Engineer: The target is a Stress responsive A/B Barrel Domain from Gammaproteobacteria: MMKHIVLLQFKESLTAQEIKEAFILLEGLGKTIPQIKSFKCGKYDSNEGMNHGFEYGFEIEFDNAEDRDIYLFHPDHVAVAGKVIPLLKNGTDSLMAFDYDPTKGL

The starting nanobody, numbered sequentially along its chain: QVQLQESGGGLVQAGGSLRLSCAASGNISGITREGWYRQAPGKEREFVAGITRSGRLVYADSVKGRFTISRDNAKNTVYLQMNSLKPEDTAVYYCAVVIIEKGGKLGLYFYWGQGTQVTVSS

Predicted structure:
Amino acid sequence: MMKHIVLLQFKESLTAQEIKEAFILLEGLGKTIPQIKSFKCGKYDSNEGMNHGFEYGFEIEFDNAEDRDIYLFHPDHVAVAGKVIPLLKNGTDSLMAFDYDPTKGL
Amino acid sequence: QVQLQESGGGLVQAGGSLRLSCAASGNISGITREGWYRQAPGKEREFVAGITRSGRLVYADSVKGRFTISRDNAKNTVYLQMNSLKPEDTAVYYCAVVIIEKGGKLGLYFYWGQGTQVTVSS
Repeated sequence: MMKHIVLLQFKESLTAQEIKEAFILLEGLGKTIPQIKSFKCGKYDSNEGMNHGFEYGFEIEFDNAEDRDIYLFHPDHVAVAGKVIPLLKNGTDSLMAFDYDPTKGL
Repeated sequence: QVQLQESGGGLVQAGGSLRLSCAASGNISGITREGWYRQAPGKEREFVAGITRSGRLVYADSVKGRFTISRDNAKNTVYLQMNSLKPEDTAVYYCAVVIIEKGGKLGLYFYWGQGTQVTVSS
């Protein structure tokens, strides 16, 4: 199993509706990319305030690392990511990706 | 402005081999992914094999064990060695790179080669 976690910091000028539309595009990838086994997303919700400006995130589950890599190369993923990246406050500095296999531990 | 030049396509019998080459020139800074895609008539373009920025090799399930991707950094050239070819491998093969910027605009942008025909006869 492979978890792909992405945290995003959008430009302050974006409306809640524009952000929602970006996540609709990301979720829609599951219709054309069979390696995507699960997609979940949401807004930061913690009293700790340790999110460093990353107010939104999503999580994708793959069967393995090879399926995650096939997703990264998929033309539909590249197209959607190319629409989302320009919405970010500081380009790729406003995107944090964290991938791990939760069955392997440490 | 990246230019990609493919070569090595052709006609081969099933079970045979071909080696495709893709030479990259121009501004290659910012490449995040490079690899090969293919498109058979009436089908969508599909991923075949790729190399990540860190050098990890990635293969579609349909070609794993038969195809090998490699890179010659001195020549900025990516190769696809195709062994044990099947009629189902018949397609136009495209070299591609993905770059994080185009004309000062951040994003992810494909740059494609012209394509080279691979035909595998039964």

Analyst: All structures and effects on binding here are computed, not measured.

Engineer: Is predicted binding lower or higher after Phe110Ser?

Analyst: Neither; essentially the same. In CDR3, Phe110 lies against target Pro75 and Val78, while serine only grazes Val78. Gains elsewhere, including a salt bridge from binder Lys102 to target Asp93, may compensate. The starting design remains the template.

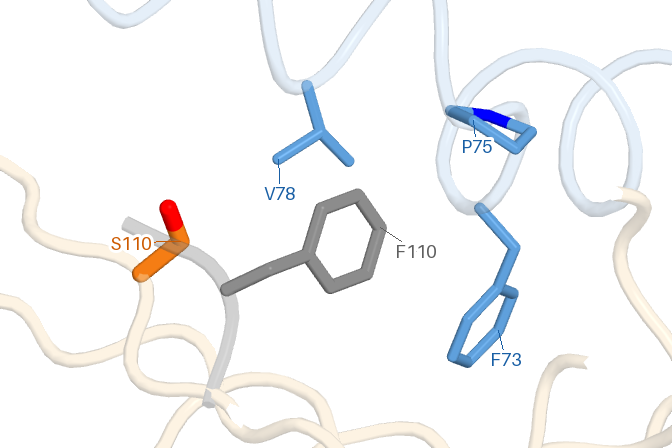
Phe110Ser near target Phe73, Pro75 and Val78, with the old side chain gray, the new one orange and target residues blue. Dashes in these pictures mark polar contacts in a single prediction; the text goes by what most predictions agree on, which may be fewer bonds.

Engineer: Is Ile51Leu/Arg56Glu/Phe110Trp tolerated in the model without loss of affinity?

Analyst: No, predicted affinity is lost. Either residue at 51 just brushes target Phe73. Glu56 in CDR2 puts a negative charge near target Asp69, and Trp110 keeps target Val78 but loses Pro75. Repulsion or poorer packing could be responsible.

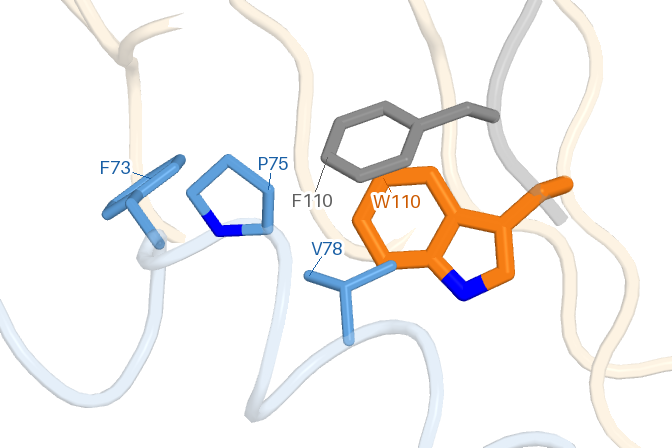
Phe110Trp beside target Phe73, Pro75 and Val78.

Engineer: Is Leu106Thr/Leu108Trp/Phe110Met an improvement or a regression?

Analyst: A predicted improvement, and it becomes the template. Leu108 covers Val78, Ala81 and Ile85 on a target helix; tryptophan adds Gly82 and Thr92. Thr106 makes no lasting contact, and Met110 holds target Val78 but not Pro75. Broader coverage of this largely nonpolar patch plausibly helps, though all three CDR3 mutations arrive together.

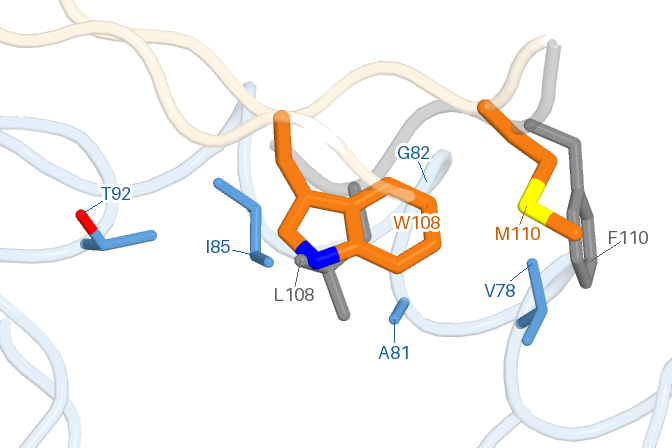
Leu108Trp/Phe110Met near target Val78, Ala81, Gly82, Ile85 and Thr92, with the old binder overlaid on the new pose.

Engineer: In what direction, if any, would Glu34Leu/Gly50Ile/Ile51Glu move binding?

Analyst: Downward, by prediction. Leu34, like the glutamate, hardly reaches target Phe73, and Glu51 makes no stable contact. Ile50 now presses against target Asp69 and Phe73, but binder Phe47 and Thr52 lose that ring, so the added bulk may displace useful neighbors.

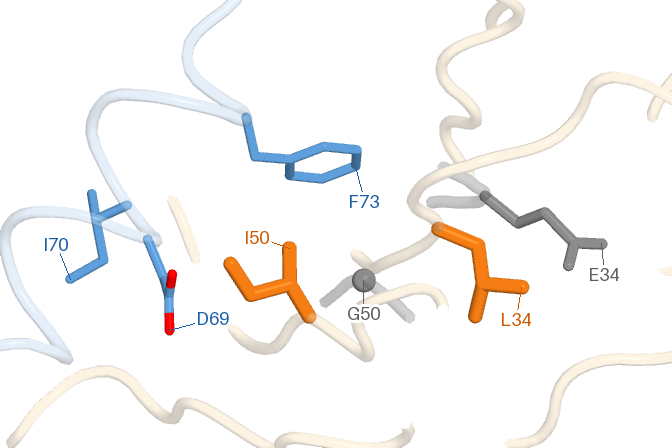
Gly50Ile/Glu34Leu near target Asp69, Ile70 and Phe73.

Engineer: Is modelled binding lower or higher after Trp108Tyr?

Analyst: Higher in the model, making this the template. Tyrosine keeps target Val78, Ala81 and Ile85, trading Gly82 and Thr92 for His77. Binder Arg33 regains a hydrogen bond to the target's Leu72 backbone, and binder Glu101 forms a backbone hydrogen bond to target Thr92. The smaller ring may let the loops settle better.

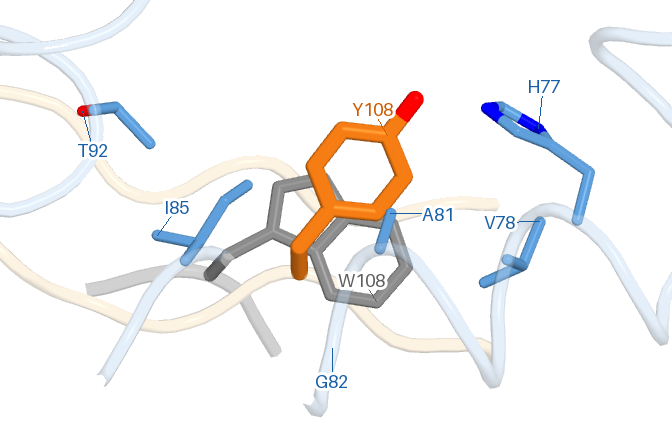
Trp108Tyr among target His77, Val78, Ala81, Gly82, Ile85 and Thr92.

Engineer: Is Tyr59Phe tolerated?

Analyst: Yes, with predicted affinity about unchanged. This CDR2 tyrosine only skims target Glu66 and Ile70, and phenylalanine still skims Ile70, so the hydroxyl seems dispensable. The template keeps Tyr59.

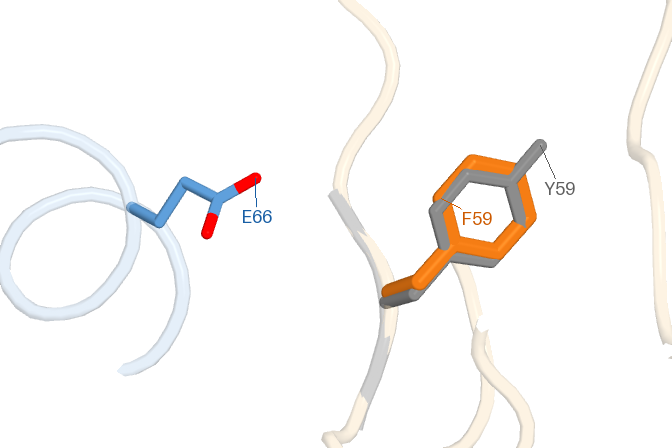
Tyr59Phe near target Glu66.

Engineer: Does Thr106Met/Tyr108Leu improve on the template or regress?

Analyst: It is predicted to regress. Thr106 rests on target Pro86 in the template, and methionine moves to Gly91. Leu108 keeps only Val78 of the tyrosine's four partners, and CDR3 loses backbone hydrogen bonds to target Thr92 and Asp93. Reduced helix coverage is a likely contributor.

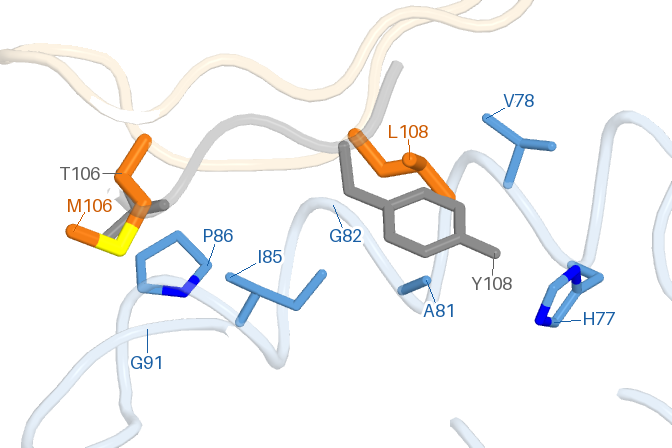
Tyr108Leu/Thr106Met near target His77, Val78, Ala81, Ile85, Pro86 and Gly91.

Engineer: Which way, if any, would Gly35Tyr/Arg56Asn move binding?

Analyst: Sharply downward in the prediction, with no reliable bound arrangement. Gly35 in CDR1 lightly touches target Phe73, and a tyrosine may not fit there. Arg56, although near the like-charged target Arg68, forms a salt bridge with target Asp69 that neutral asparagine cannot make. Either mutation could be responsible.

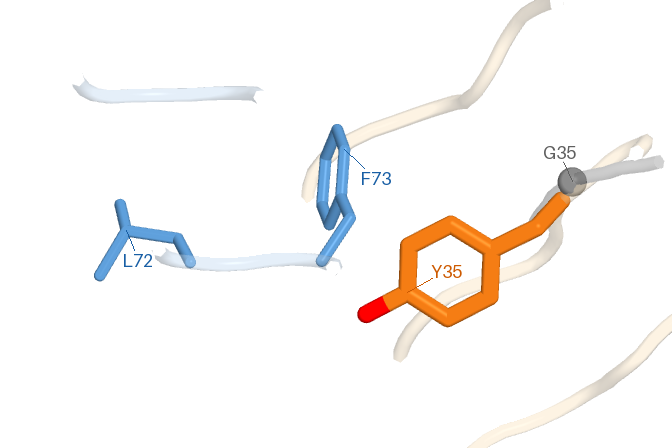
Gly35Tyr near target Leu72 and Phe73.

Engineer: Is computed binding lower or higher with Tyr108Gln?

Analyst: It is computed to be lower. Glutamine hydrogen-bonds to the target's Val78 backbone and still contacts Val78 and Ile85, but gives up His77 and Ala81. CDR3 also loses backbone bonds to target Thr92 and Asp93. A new polar bond apparently cannot replace the ring's broad surface.

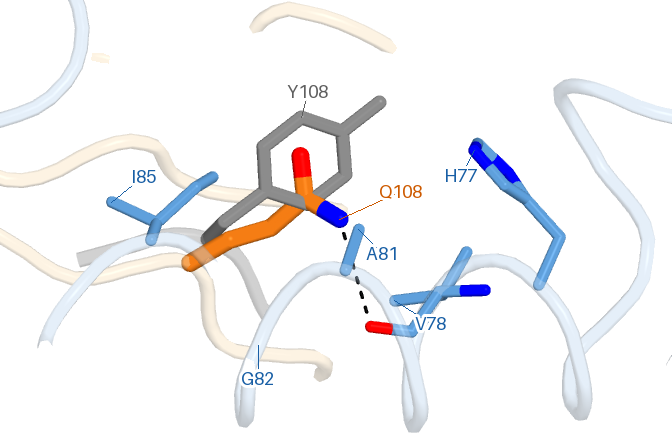
Tyr108Gln beside target His77, Val78, Ala81, Gly82 and Ile85.

Engineer: Can the template take Glu34Thr/Lys102Tyr/Lys105Pro without losing affinity?

Analyst: Yes, predicted affinity holds about level. Positions 34 and 102 remain marginal to target Phe73 and Thr92, respectively. Proline, which has no amide hydrogen, loses Lys105's backbone bond with target Thr92. Extra packing, binder Thr106 on target Ile85 and binder Tyr108 on target Gly82, may offset that. The template stands.

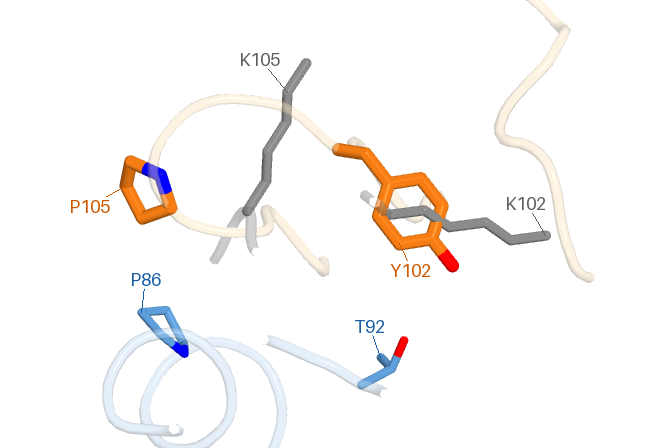
Lys105Pro/Lys102Tyr near target Pro86 and Thr92, with the old binder overlaid on the new pose.

Engineer: Is Tyr59Asp/Gly104Arg an improvement or a regression?

Analyst: Neither; it is modelled on par and is not carried forward. Asp59 stays at the fringe, near target Ile70. Arg104 loses the glycine's backbone bond to target Asp93, and CDR3's bonds to target Thr92 go too. These loop bonds therefore appear to contribute little.

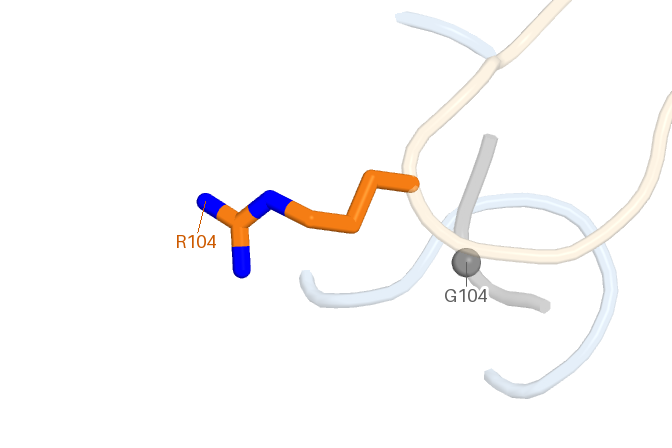
Gly104Arg, with the old binder overlaid on the new pose and no target residue close enough to draw.

Engineer: Where would Gly104Pro/Tyr108Leu take binding?

Analyst: Downward, the prediction says. Pro104 loses the bond to target Asp93, and Leu108 again contacts only target Val78, despite a new salt bridge from binder Lys102 to Asp93. The previous candidate sheds the same backbone bonds at little predicted cost, which points toward the missing tyrosine, though proline may also strain the loop.

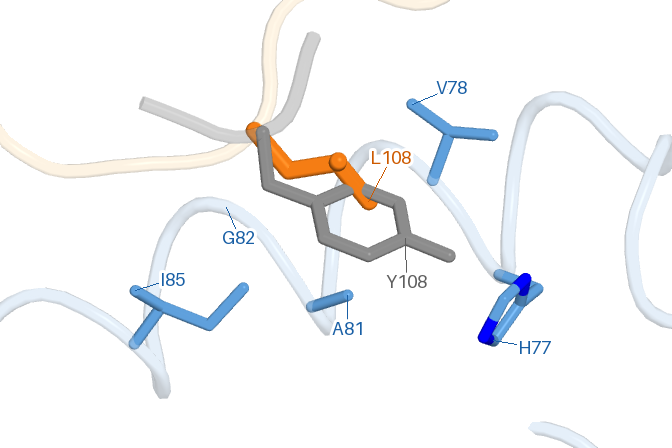
Tyr108Leu beside target His77, Val78, Ala81, Gly82 and Ile85.

Engineer: Is binding lower or higher after Tyr109Ile?

Analyst: Much lower, as predicted. Tyr109 scarcely touches target Val78, and isoleucine has no persistent contact, so direct packing doesn't explain the drop. Hydrogen bonds to target Leu72, Thr92 and Asp93 disappear elsewhere, suggesting that this tyrosine supports the shape of the binder's loops.

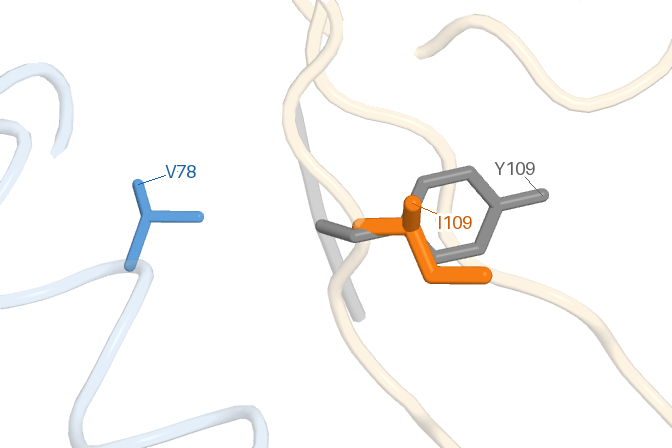
Tyr109Ile near target Val78.

Engineer: Is Gly35Asn/Thr52Asn/Arg56Lys tolerated?

Analyst: No, predicted affinity falls steeply, and no dependable complex emerges. The mutations affect Gly35 and Thr52, both next to target Phe73, and Arg56, the partner of target Asp69. Lysine preserves the charge, so suspicion leans toward the other two, but none is isolated.

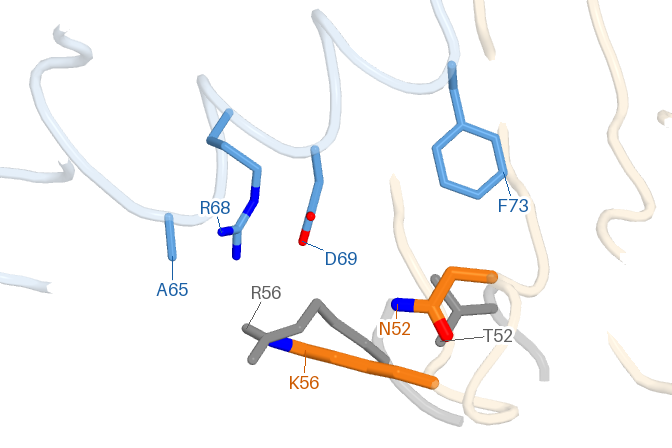
Arg56Lys/Thr52Asn near target Ala65, Arg68, Asp69 and Phe73.

Engineer: Is Gly35Ile alone an improvement or a regression?

Analyst: A large predicted regression. Isoleucine makes fuller contact with target Phe73, but binder Arg33 loses both its hydrogen bond and its packing with target Leu72, and binder Phe47 leaves target Ile70. All three candidates replacing Gly35 fare far worse, suggesting there is little room for a side chain.

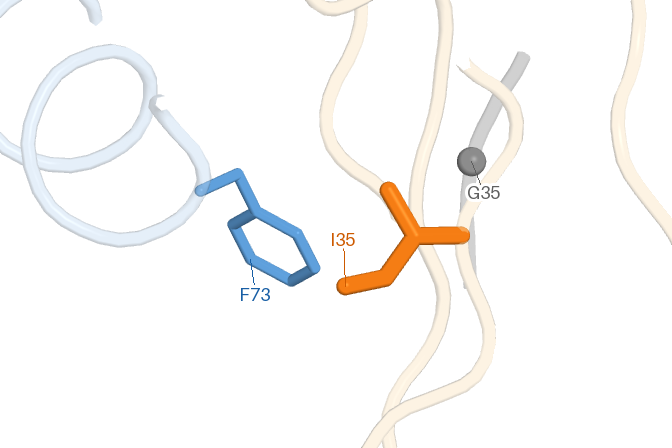
Gly35Ile beside target Phe73.

Engineer: In what direction, if any, would Thr52Gln/Val98Ile move binding?

Analyst: Upward in the model, and both mutations are kept. Gln52 in CDR2 retains the threonine's contact with target Phe73, and its longer, polar side chain hydrogen-bonds to target Asp69. Ile98 in CDR3, one carbon larger than valine, keeps target Val78 and also reaches Phe73. Both seem to extend contact without crowding, though their shares cannot be separated.

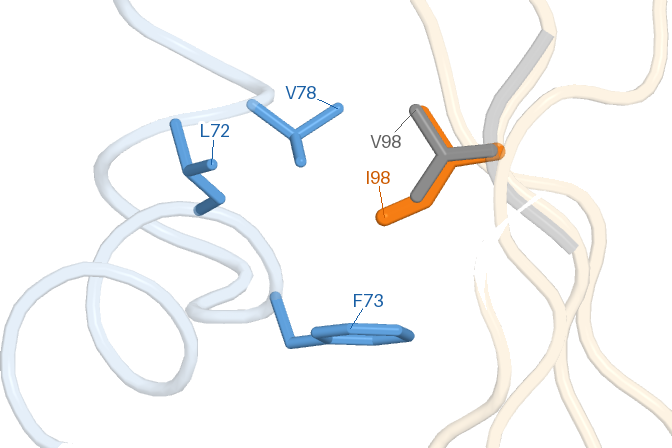
Val98Ile near target Leu72, Phe73 and Val78.

Engineer: Which design is best overall?

Analyst: That last candidate, which carries Thr52Gln/Val98Ile/Leu106Thr/Leu108Tyr/Phe110Met. It is predicted to bind far better than the start, with a confidently modelled interface.

Its sequence: QVQLQESGGGLVQAGGSLRLSCAASGNISGITREGWYRQAPGKEREFVAGIQRSGRLVYADSVKGRFTISRDNAKNTVYLQMNSLKPEDTAVYYCAVIIIEKGGKTGYYMYWGQGTQVTVSS

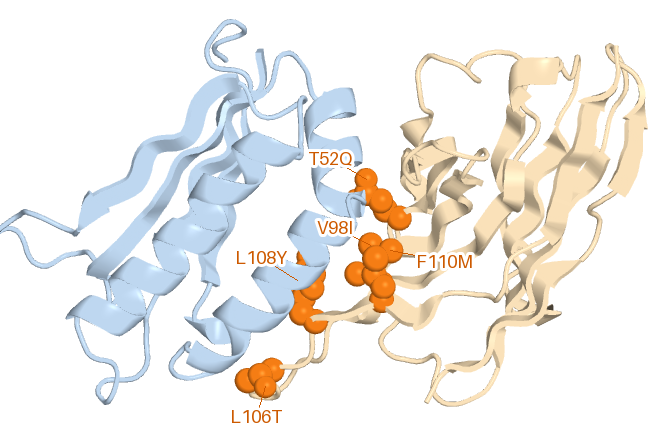
The final complex, with the target pale blue, the binder pale orange and side chains that differ from the start as orange spheres.

Engineer: What does this target want from a binder?

Analyst: The predictions favor close, largely nonpolar packing on its helices. Target Phe73 is central, surrounded by binder Arg33, Phe47, Gln52, Val58 and Ile98, while binder Arg33 and Tyr37 hydrogen-bond to the target backbone at Leu72 and Phe73.

The patch of target His77, Val78, Ala81 and Ile85 favors an aromatic residue at binder 108, with tyrosine ahead of tryptophan. Binder Met110 and Trp112 cover target Pro75, although 110 also tolerates serine, and binder Thr106 meets target Ile85 and Pro86. The acidic edge suits hydrogen-bond donors and positive charges, with binder Gln52 at target Asp69 and binder Lys64 at target Glu66.

The predictions argue against replacing binder Gly35, swapping Tyr109 for isoleucine, or putting glutamine or leucine at 108. Less certainly, they disfavor bulk at binder 50 and a negative charge at 56.